# Fitting a helical minibinder to the strands of a DUF3592 protein

A surface built from β-strands poses an awkward chemical problem. Greasy, aromatic and charged side chains lie close together, and a partner must cover the nonpolar ones without stripping water from charges it cannot pair. The target here was such a surface on a DUF3592 domain-containing protein from an unclassified Oleiphilus.

Target sequence: MYPIEPNILDQYAHSGWALWSSIFILVGLLLYTYDRYAKRWSAITGLHQTDARVVFSEVCIDGHARKQALVIYTYTVNGKHFKGHLAQPKTNLQAFIEKHPMGTEIPLYYAHRDPAFSSPFVPPTKISLIKRTIVRYFAFPIFALNLASLTAYVAFS

Starting minibinder, 66 residues: MSHEYSIEEADAIVDVVIDYAEKPFTPEQEAERVAAVVRAMAARGLEPRSYDEVRRDVERLLRRLR

Computed backbone of the complex, before any changes:
């Protein structure tokens, strides 16, 4: 097998293909990242605070005979009952159950537009959301898309 | 007594317990609660439990909810 042409990367870098593909990738990722940020921000800004009550707090068995801590809470929004689960720890399951006994009230945030979507955690800050959105939807994909563009250049040239 | 629940069983029982938390304890309501649990378990593809076992579990959870 012959080695890869020694100037292929240099030819790609100076080609119109690299110029236009980079423009489209950049614009596309900026638009995509903005859309993802706007959707995530909309989901967060509609949150309301309430108190939830723990109604089940026991160690259960999953389908693989592993023990899991299950803490179920309930809350009421506009006369409707909803439930959610606390995220369980990986270890110390019994201590987690004892920390959240049945009847305990916990602060809860739920989505105004979908009250079934709830979390006991305070929503992230705007800056934290921006950083996470950029990393997930811009920084990670840009390398893969440029590699795909180079691959297509080689295939069509 | 603690009984080892599957996650799906616990989910079904809690739904019924929430619906009946503020209803009176009459014989009609007792039978209705048990039937509701059986239907909820069947909807999830779970094997039905005996009437007495379901009744005791629901009553235990309702008492602890207070």
């Amino acid at each position: 097998m012959y080695p890869i042409e020694p100037n292929i990367l240099d030819q790609y870098a100076h080609s119109g293909w690299a110029l236009w593909s980079s423009i489209f990738i950049l614009v596309g990722l900026l638009l995509y990242t903005y859309d993802r940020y706007a959707k995530r921000w909309s989901a967060i800004t509609g949150l309301h605070q309430t108190d939830a009550r723990v109604v089940f707090s026991e160690v259960c068995i999953d389908g693989h005979a592993r023990k899991q801590a299950l803490v179920i809470y309930t809350y009421t929004v506009n006369g409707k009952h909803f439930k959610g689960h606390l995220a369980q720890p990986k270890t110390n399951l019994q201590a987690f159950i004892e920390k959240h006994p049945m009847g305990t009230e916990i602060p809860l945030y739920y989505a105004h537009r979908d009250p079934a979507f709830s979390s006991p955690f305070v929503p992230p800050t705007k800056i934290s959301l921006i950083k996470r959105t950029i990393v997930r939807y811009f920084a990670f994909p840009i390398f893969a898309l440029n590699l795909a563009s180079l691959t297509a250049y080689v295939a069509f040239s | 007594m603690s009984h080892e629940y599957s996650i799906e069983e616990a989910d079904a029982i809690v739904d019924v317990v929430i619906d009946y938390a503020e209803k009176p304890f009459t014989p009609e309501q007792e039978a209705e609660r048990v039937a509701a649990v059986v239907r909820a378990m069947a909807a999830r593809g779970l094997e039905p439990r005996s009437y007495d076992e379901v009744r005791r579990d629901v009553e235990r959870l309702l008492r602890r909810l207070r």

All structures and binding outcomes were predicted from modelled interfaces, and none was measured. The starting design had no reliably modelled position on the target. At each step, a script made one or more replacements in the binder, and the variant was compared with the running best.

## Step 1: L65->M

As far as binding the target went, L65->M was predicted to be roughly neutral. It exchanged a branched hydrophobic side chain in helix 3 for a more flexible one. Neither version could be placed confidently, so there were no contacts to compare, and the starting design remained the running best.

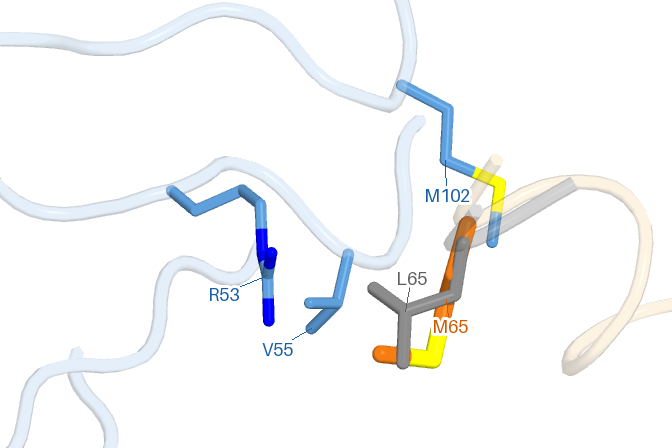
L65->M near target R53, V55 and M102, with the old side chain gray, the new one orange and target residues blue, as in every close-up. Here and below, any dashes link polar atoms that lie close in one sampled model; some don't hold up in repeat predictions, and the text doesn't count them.

## Step 2: R64->Q

Against the running best, R64->Q was predicted to make a better binder. A credible pose emerged, with Q64 of helix 3 resting against target M102. A shorter, uncharged side chain may have suited that nonpolar neighbor, although the arginine had no dependable contacts for comparison. Q64 was carried forward.

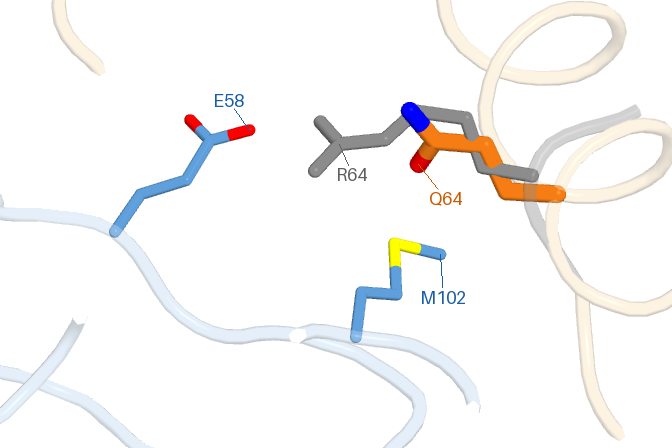
R64->Q with target E58 and M102.

## Step 3: Y5->L

The predicted consequence of Y5->L was weakened binding. Y5, in the loop before helix 1, had lain against target F56 and formed a backbone-to-backbone hydrogen bond with target I61. With leucine, the pose became uncertain. Leucine has the same backbone groups, so the aromatic ring probably helped hold this loop in place. Y5 stayed.

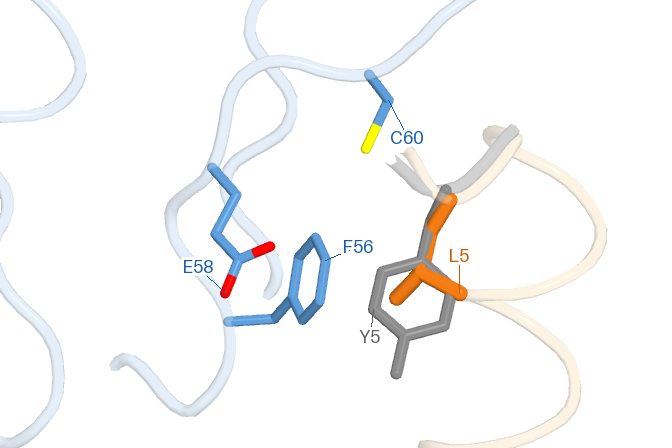
Y5->L with target F56, E58 and C60.

## Step 4: M1->Q/E9->Q

With the running best as the baseline, M1->Q/E9->Q lowered predicted affinity. Neither M1 at the chain's start nor E9 in helix 1 had touched the target consistently, yet the variant lacked a dependable pose. The contacts did not explain this, and the pair was dropped.

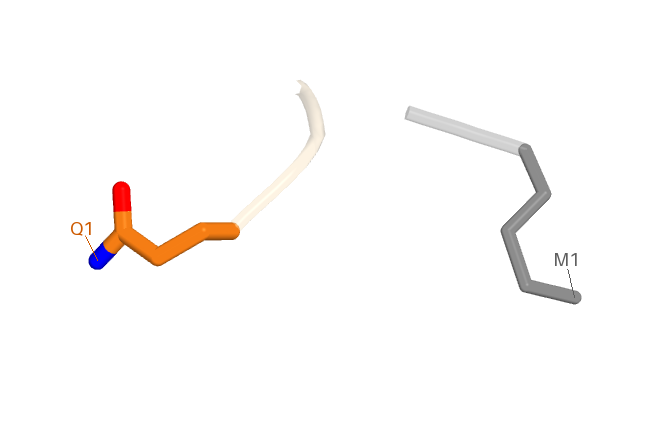
M1->Q, with the variant laid onto the earlier pose and no target residue close enough to draw.

## Step 5: A10->G

Taken on its own, A10->G appeared to disfavor binding strongly in the prediction. The methyl group of A10, in helix 1, had sat against target F56, and without it the binder could not be placed reliably. Glycine also tends to loosen helices, which this version of the binder may have tolerated poorly. Alanine was retained.

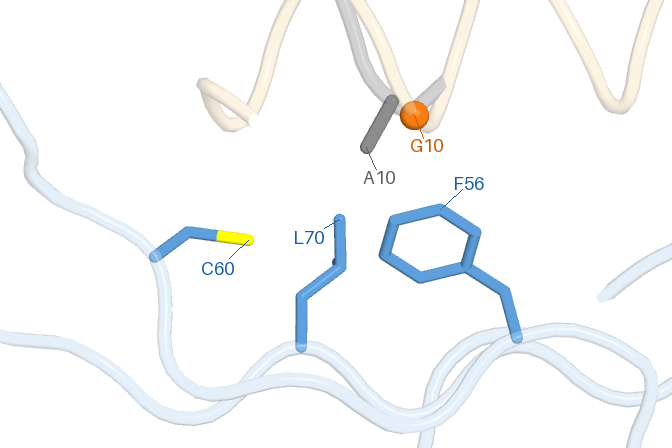
A10->G with target F56, C60 and L70.

## Step 6: R60->K

For binding to the target, R60->K was predicted to be detrimental. R60 in helix 3 had formed a salt bridge with target E58, whereas the lysine variant had no settled pose. Since the charge was preserved, arginine's longer reach or broader hydrogen-bonding group may have mattered. R60 stayed.

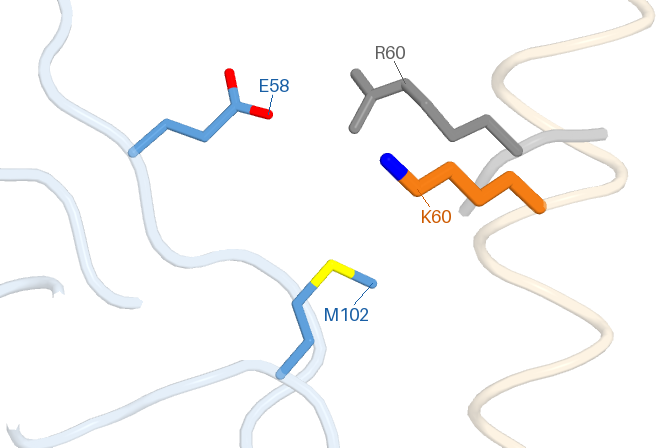
R60->K with target E58 and M102.

## Step 7: E4->P/I7->P/E22->D/L61->I

Against the running best, E4->P/I7->P/E22->D/L61->I was predicted to give a better binder. P4 only grazed target I61, which E4 had rested against. Position 7, at the start of helix 1 where proline fits readily, moved from target Q68 and L70 to C60 and D62. Loop residue D22 gained a hydrogen bond to target H81, while binder I61 in helix 3 kept target M102 and exchanged F56 for V55.

Elsewhere, A21 reached target H81, R60 reached target M102, and Q64 gained a backbone hydrogen bond with target R53. Binder R44 no longer lay near the like-charged target K83, though V14 lost target F56 and L65 lost target V55. With so much rearranged, no single replacement could take the credit. All four were carried forward.

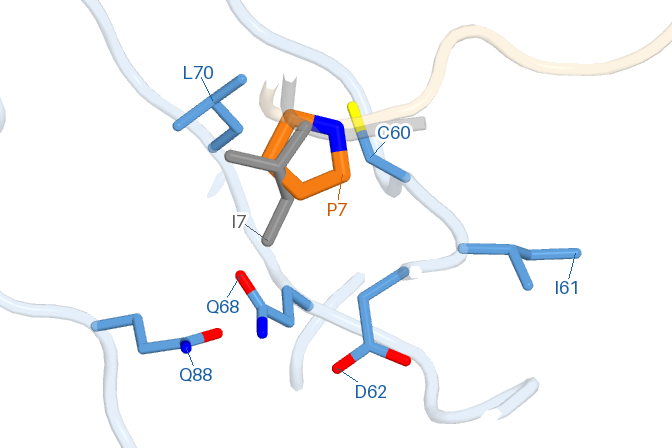
I7->P with target C60, I61, D62, Q68, L70 and Q88.

## Step 8: D11->V

The computed consequence of D11->V was weakened binding. From helix 1, D11 had made a salt bridge with target K83 and a hydrogen bond to target H85. Valine could make neither and merely brushed target I72 and K83. Some packing was gained elsewhere and some lost, but the missing carboxylate was the likeliest cause. D11 stayed.

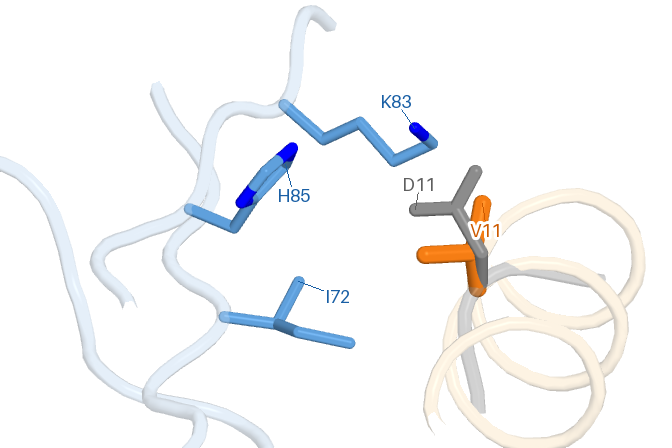
D11->V with target I72, K83 and H85.

## Step 9: P4->L/D11->A/R60->T/Q64->H

With the running best as the baseline, P4->L/D11->A/R60->T/Q64->H lowered predicted affinity. L4 made fuller contact with target I61, but A11 gave up the polar links to target K83 and H85, and T60 lost the salt bridge to target E58. H64 kept target M102 while losing V55 and the hydrogen bonds with R53 and G103. These polar losses plausibly outweighed the added packing, though their shares could not be separated. The set was discarded.

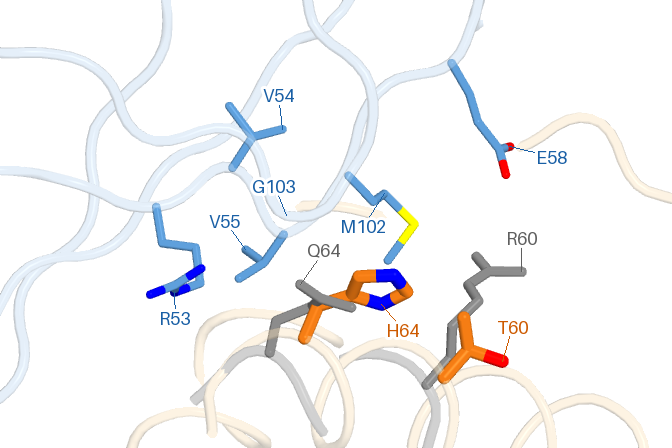
Q64->H and R60->T with target R53, V54, V55, E58, M102 and G103.

## Step 10: L65->I

Taken on its own, L65->I appeared to be about binding-neutral in the model. Both isomers rested against target T74. Binder I18 gained target F82, while Q64 lost target V55. Together with the methionine of step 1, this suggested tolerance for several similarly sized hydrophobic side chains. L65 remained.

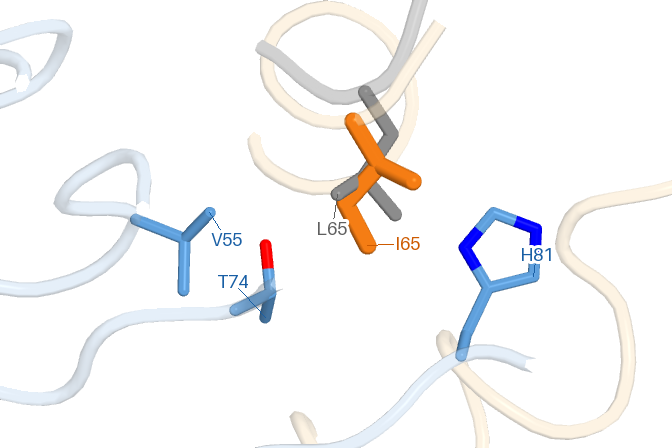
L65->I with target V55, T74 and H81.

## Step 11: A10->E

As far as binding went, A10->E was predicted to be severely detrimental. Alanine's contact with target F56 gave way to an unresolved pose. Glutamate would have pushed a larger, charged group toward the nonpolar target residues F56, L70 and I72, so both crowding and lost hydration were plausible causes. It was not kept.

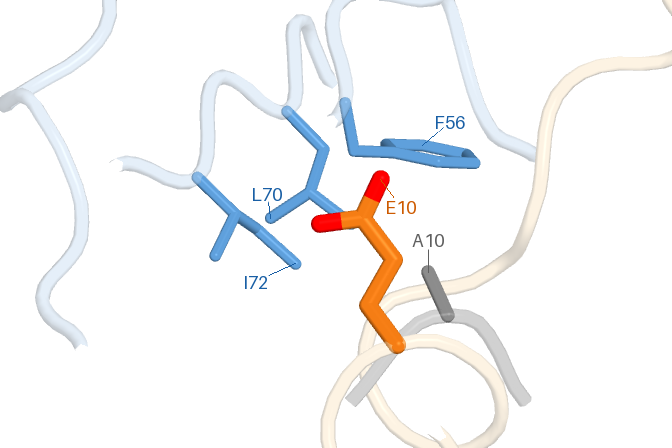
A10->E, with the variant laid onto the earlier pose, near target F56, L70 and I72.

## Step 12: Y5->F/A10->P/D11->A/I61->V

Against the running best, Y5->F/A10->P/D11->A/I61->V was predicted to leave a poorer binder. F5 kept target F56, added target E58 and hydrogen-bonded through its backbone to target I61. P10 fitted against target F56 and L70. However, A11 again lost its polar partners, the shorter V61 withdrew from target M102 and scarcely reached V55, and D22 lost its hydrogen bond to target H81. No one replacement could be blamed, and none was kept.

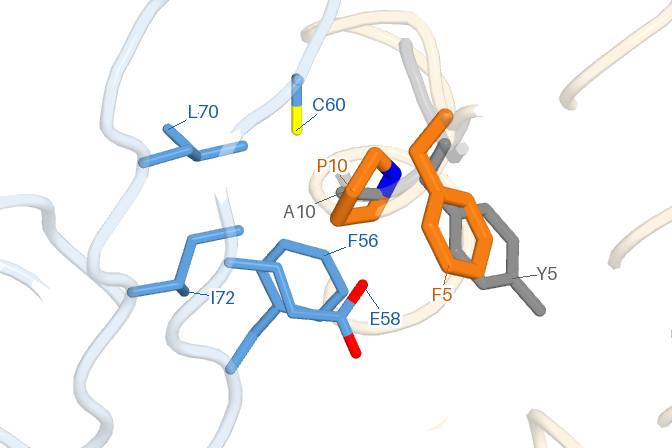
Y5->F and A10->P with target F56, E58, C60, L70 and I72.

## Step 13: A10->L

The predicted consequence of A10->L was greatly weakened binding. Where alanine had met target F56, leucine left no trustworthy pose. Leucine is nonpolar and favors helices, so its resemblance to the glutamate result pointed to bulk: helix 1 apparently lay too close to the strands for a long side chain. Alanine stayed.

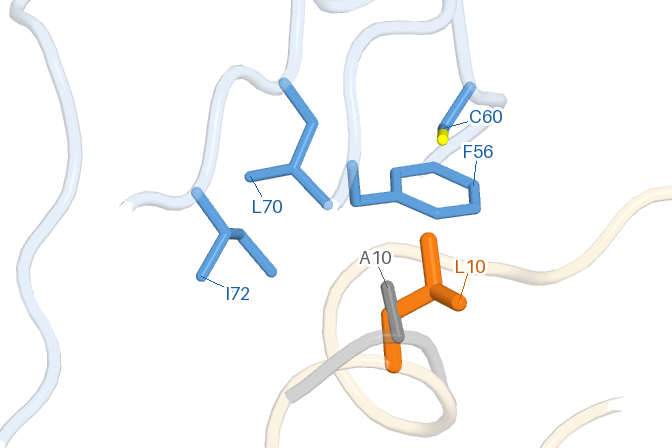
A10->L with target F56, C60, L70 and I72.

## Step 14: A10->G

With the running best as the baseline, A10->G raised predicted affinity. Glycine only skimmed target F56, L70 and I72. Binder Y5 gained contact with target E58, while Q64 lost its hydrogen bond to the backbone of target G103.

The same replacement had fared far worse in step 5, before the replacements of step 7 were present. Perhaps the rearranged interface could use the extra room, whereas the earlier one had depended on the methyl group. G10 was carried forward.

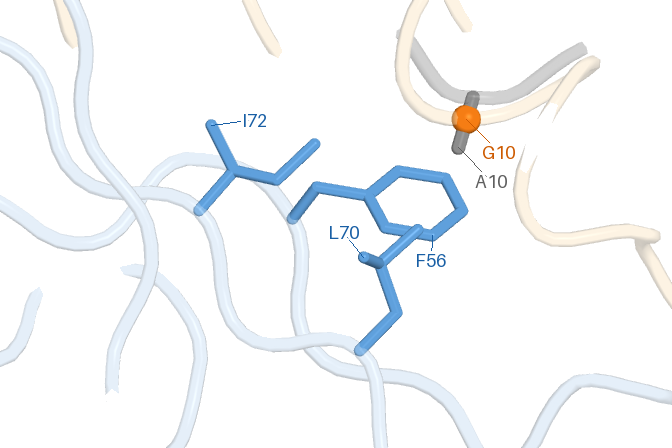
A10->G with target F56, L70 and I72.

## Step 15: S6->W/V14->I/R60->F/I61->Q

Taken as a group, S6->W/V14->I/R60->F/I61->Q appeared to disfavor binding strongly in the prediction. Loop residue S6 had lightly touched target C60 and I61, and V14 in helix 1 had nestled among target V55, I72 and K83. Binder R60 and I61 had met target M102 and V55, respectively. The variant could not be positioned with confidence. Added bulk, or a polar amide facing target V55, might have been responsible. All four were dropped.

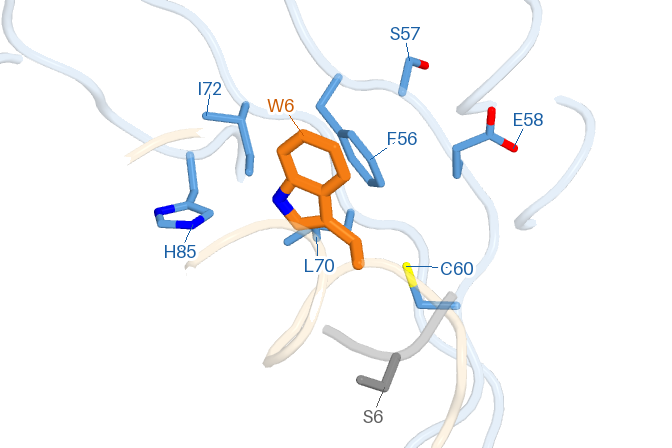
S6->W, with the variant laid onto the earlier pose, near target F56, S57, E58, C60, L70, I72 and H85.

## Step 16: M1->Q

For binding to the target, M1->Q was predicted to be detrimental. Neither methionine nor glutamine made a lasting contact from this terminal position, so the interface offered no explanation. The running best was unchanged.

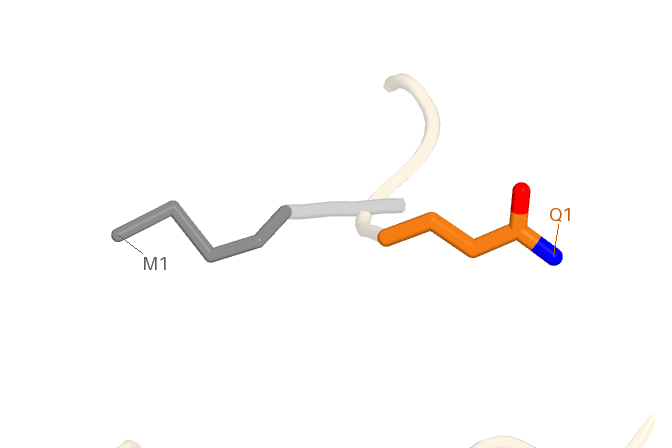
M1->Q, with the old binder laid onto the new pose and no target residue close enough to draw.

## Step 17: M1->Q/V17->A

Against the running best, M1->Q/V17->A was predicted to make a better binder. Neither position touched the target steadily before or after, and binder V14 and D15 lost packing against target K83. Because M1->Q alone had fared worse, the gain pointed to V17->A, at least alongside Q1. Alanine may have stabilized helix 1, but the contacts did not reveal a cause. Both replacements were carried forward.

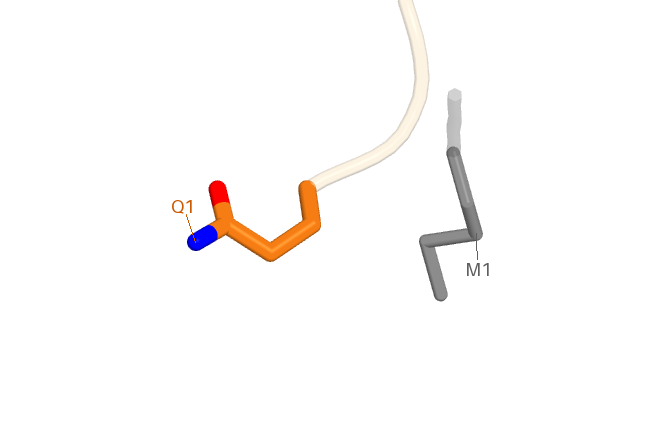
M1->Q, with the old binder laid onto the new pose and no target residue within drawing range.

## Step 18: I18->V/R60->S

The computed consequence of I18->V/R60->S was greatly weakened binding. I18 in helix 1 had lain across target T74, H81 and K83, and R60 against target M102. The binder now shifted, bringing V18 to target K39 and R40, and S60 to target F117. Y5 lost its backbone bond to target I61, and P7 left target D62. Shortening side chains on both helices may have undermined the fit, though neither replacement was tested alone. Both were dropped.

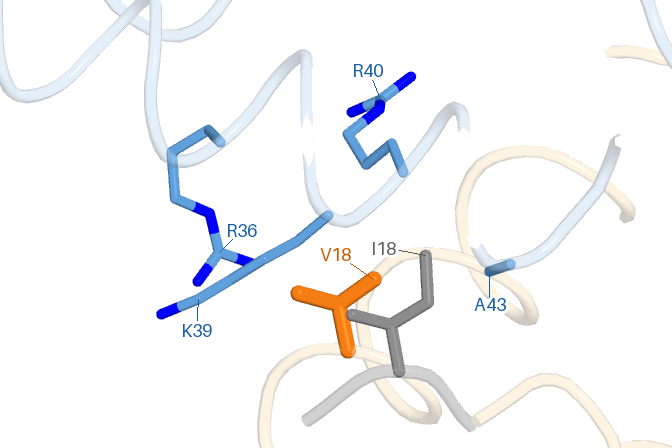
I18->V, with the old binder laid onto the new pose, near target R36, K39, R40 and A43.

## Step 19: D22->Y

With the running best as the baseline, D22->Y sharply lowered predicted affinity. D22 had by then only grazed target G79 and H81. Tyrosine hydrogen-bonded to the backbone of target G79, and both bonded to and lay against H81. Binder D11 and D15 also gained contacts with target K83. These additions did not explain the decline, a reminder that more contacts need not mean a better design. D22 stayed.

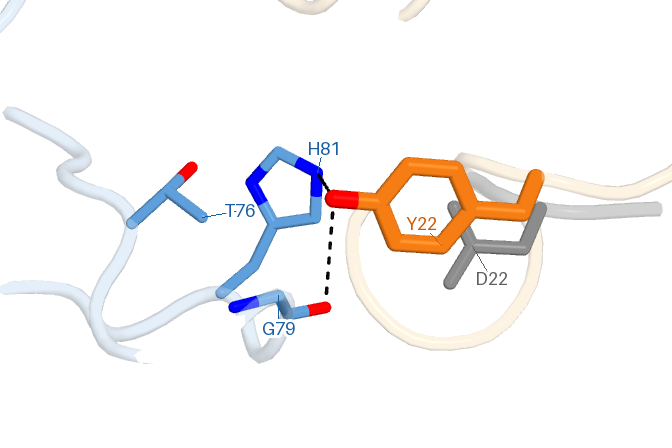
D22->Y with target T76, G79 and H81.

## What the predictions favored

The design from step 17 was the best overall. It had a confidently modelled interface and was predicted to bind far better than the start, differing by M1->Q/E4->P/I7->P/A10->G/V17->A/E22->D/L61->I/R64->Q.

Final sequence: QSHPYSPEEGDAIVDVAIDYADKPFTPEQEAERVAAVVRAMAARGLEPRSYDEVRRDVERILRQLR

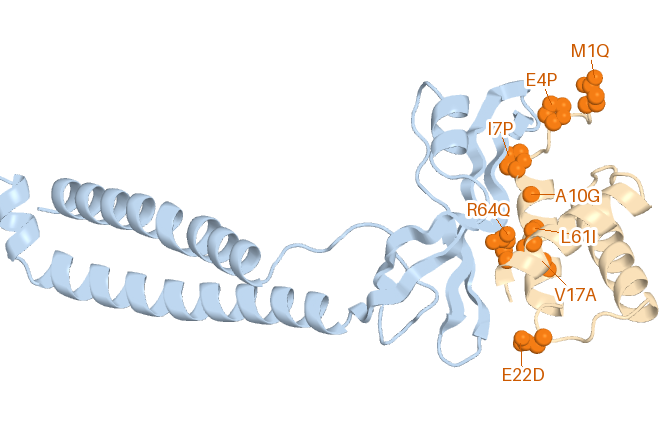
The final complex, with the target pale blue, the binder pale orange and side chains that differ from the start shown as orange spheres.

The predictions favored an aromatic residue at binder position 5, lying against target F56 and E58 and pairing its backbone with target I61. Prolines at 4 and 7 flanked it, meeting target I61, C60 and D62. Along helix 1, they favored a tiny residue at 10, with glycine preferred only in the later background, and a carboxylate at 11 for target K83 and H85. D15 also paired with target K83. Nonpolar V14 covered target V55, F56 and I72, I18 covered target T74, H81 and K83, and A21 met target H81.

On helix 3, the favored arrangement placed R60 and Q64 against target M102, with Q64 also meeting target R53. Medium-sized hydrophobic side chains at 61 and 65 rested on target V55 and T74. The choices to avoid, according to the predictions, were a long side chain at 10, loss of the acid at 11, leucine at 5, lysine at 60 and tyrosine at 22.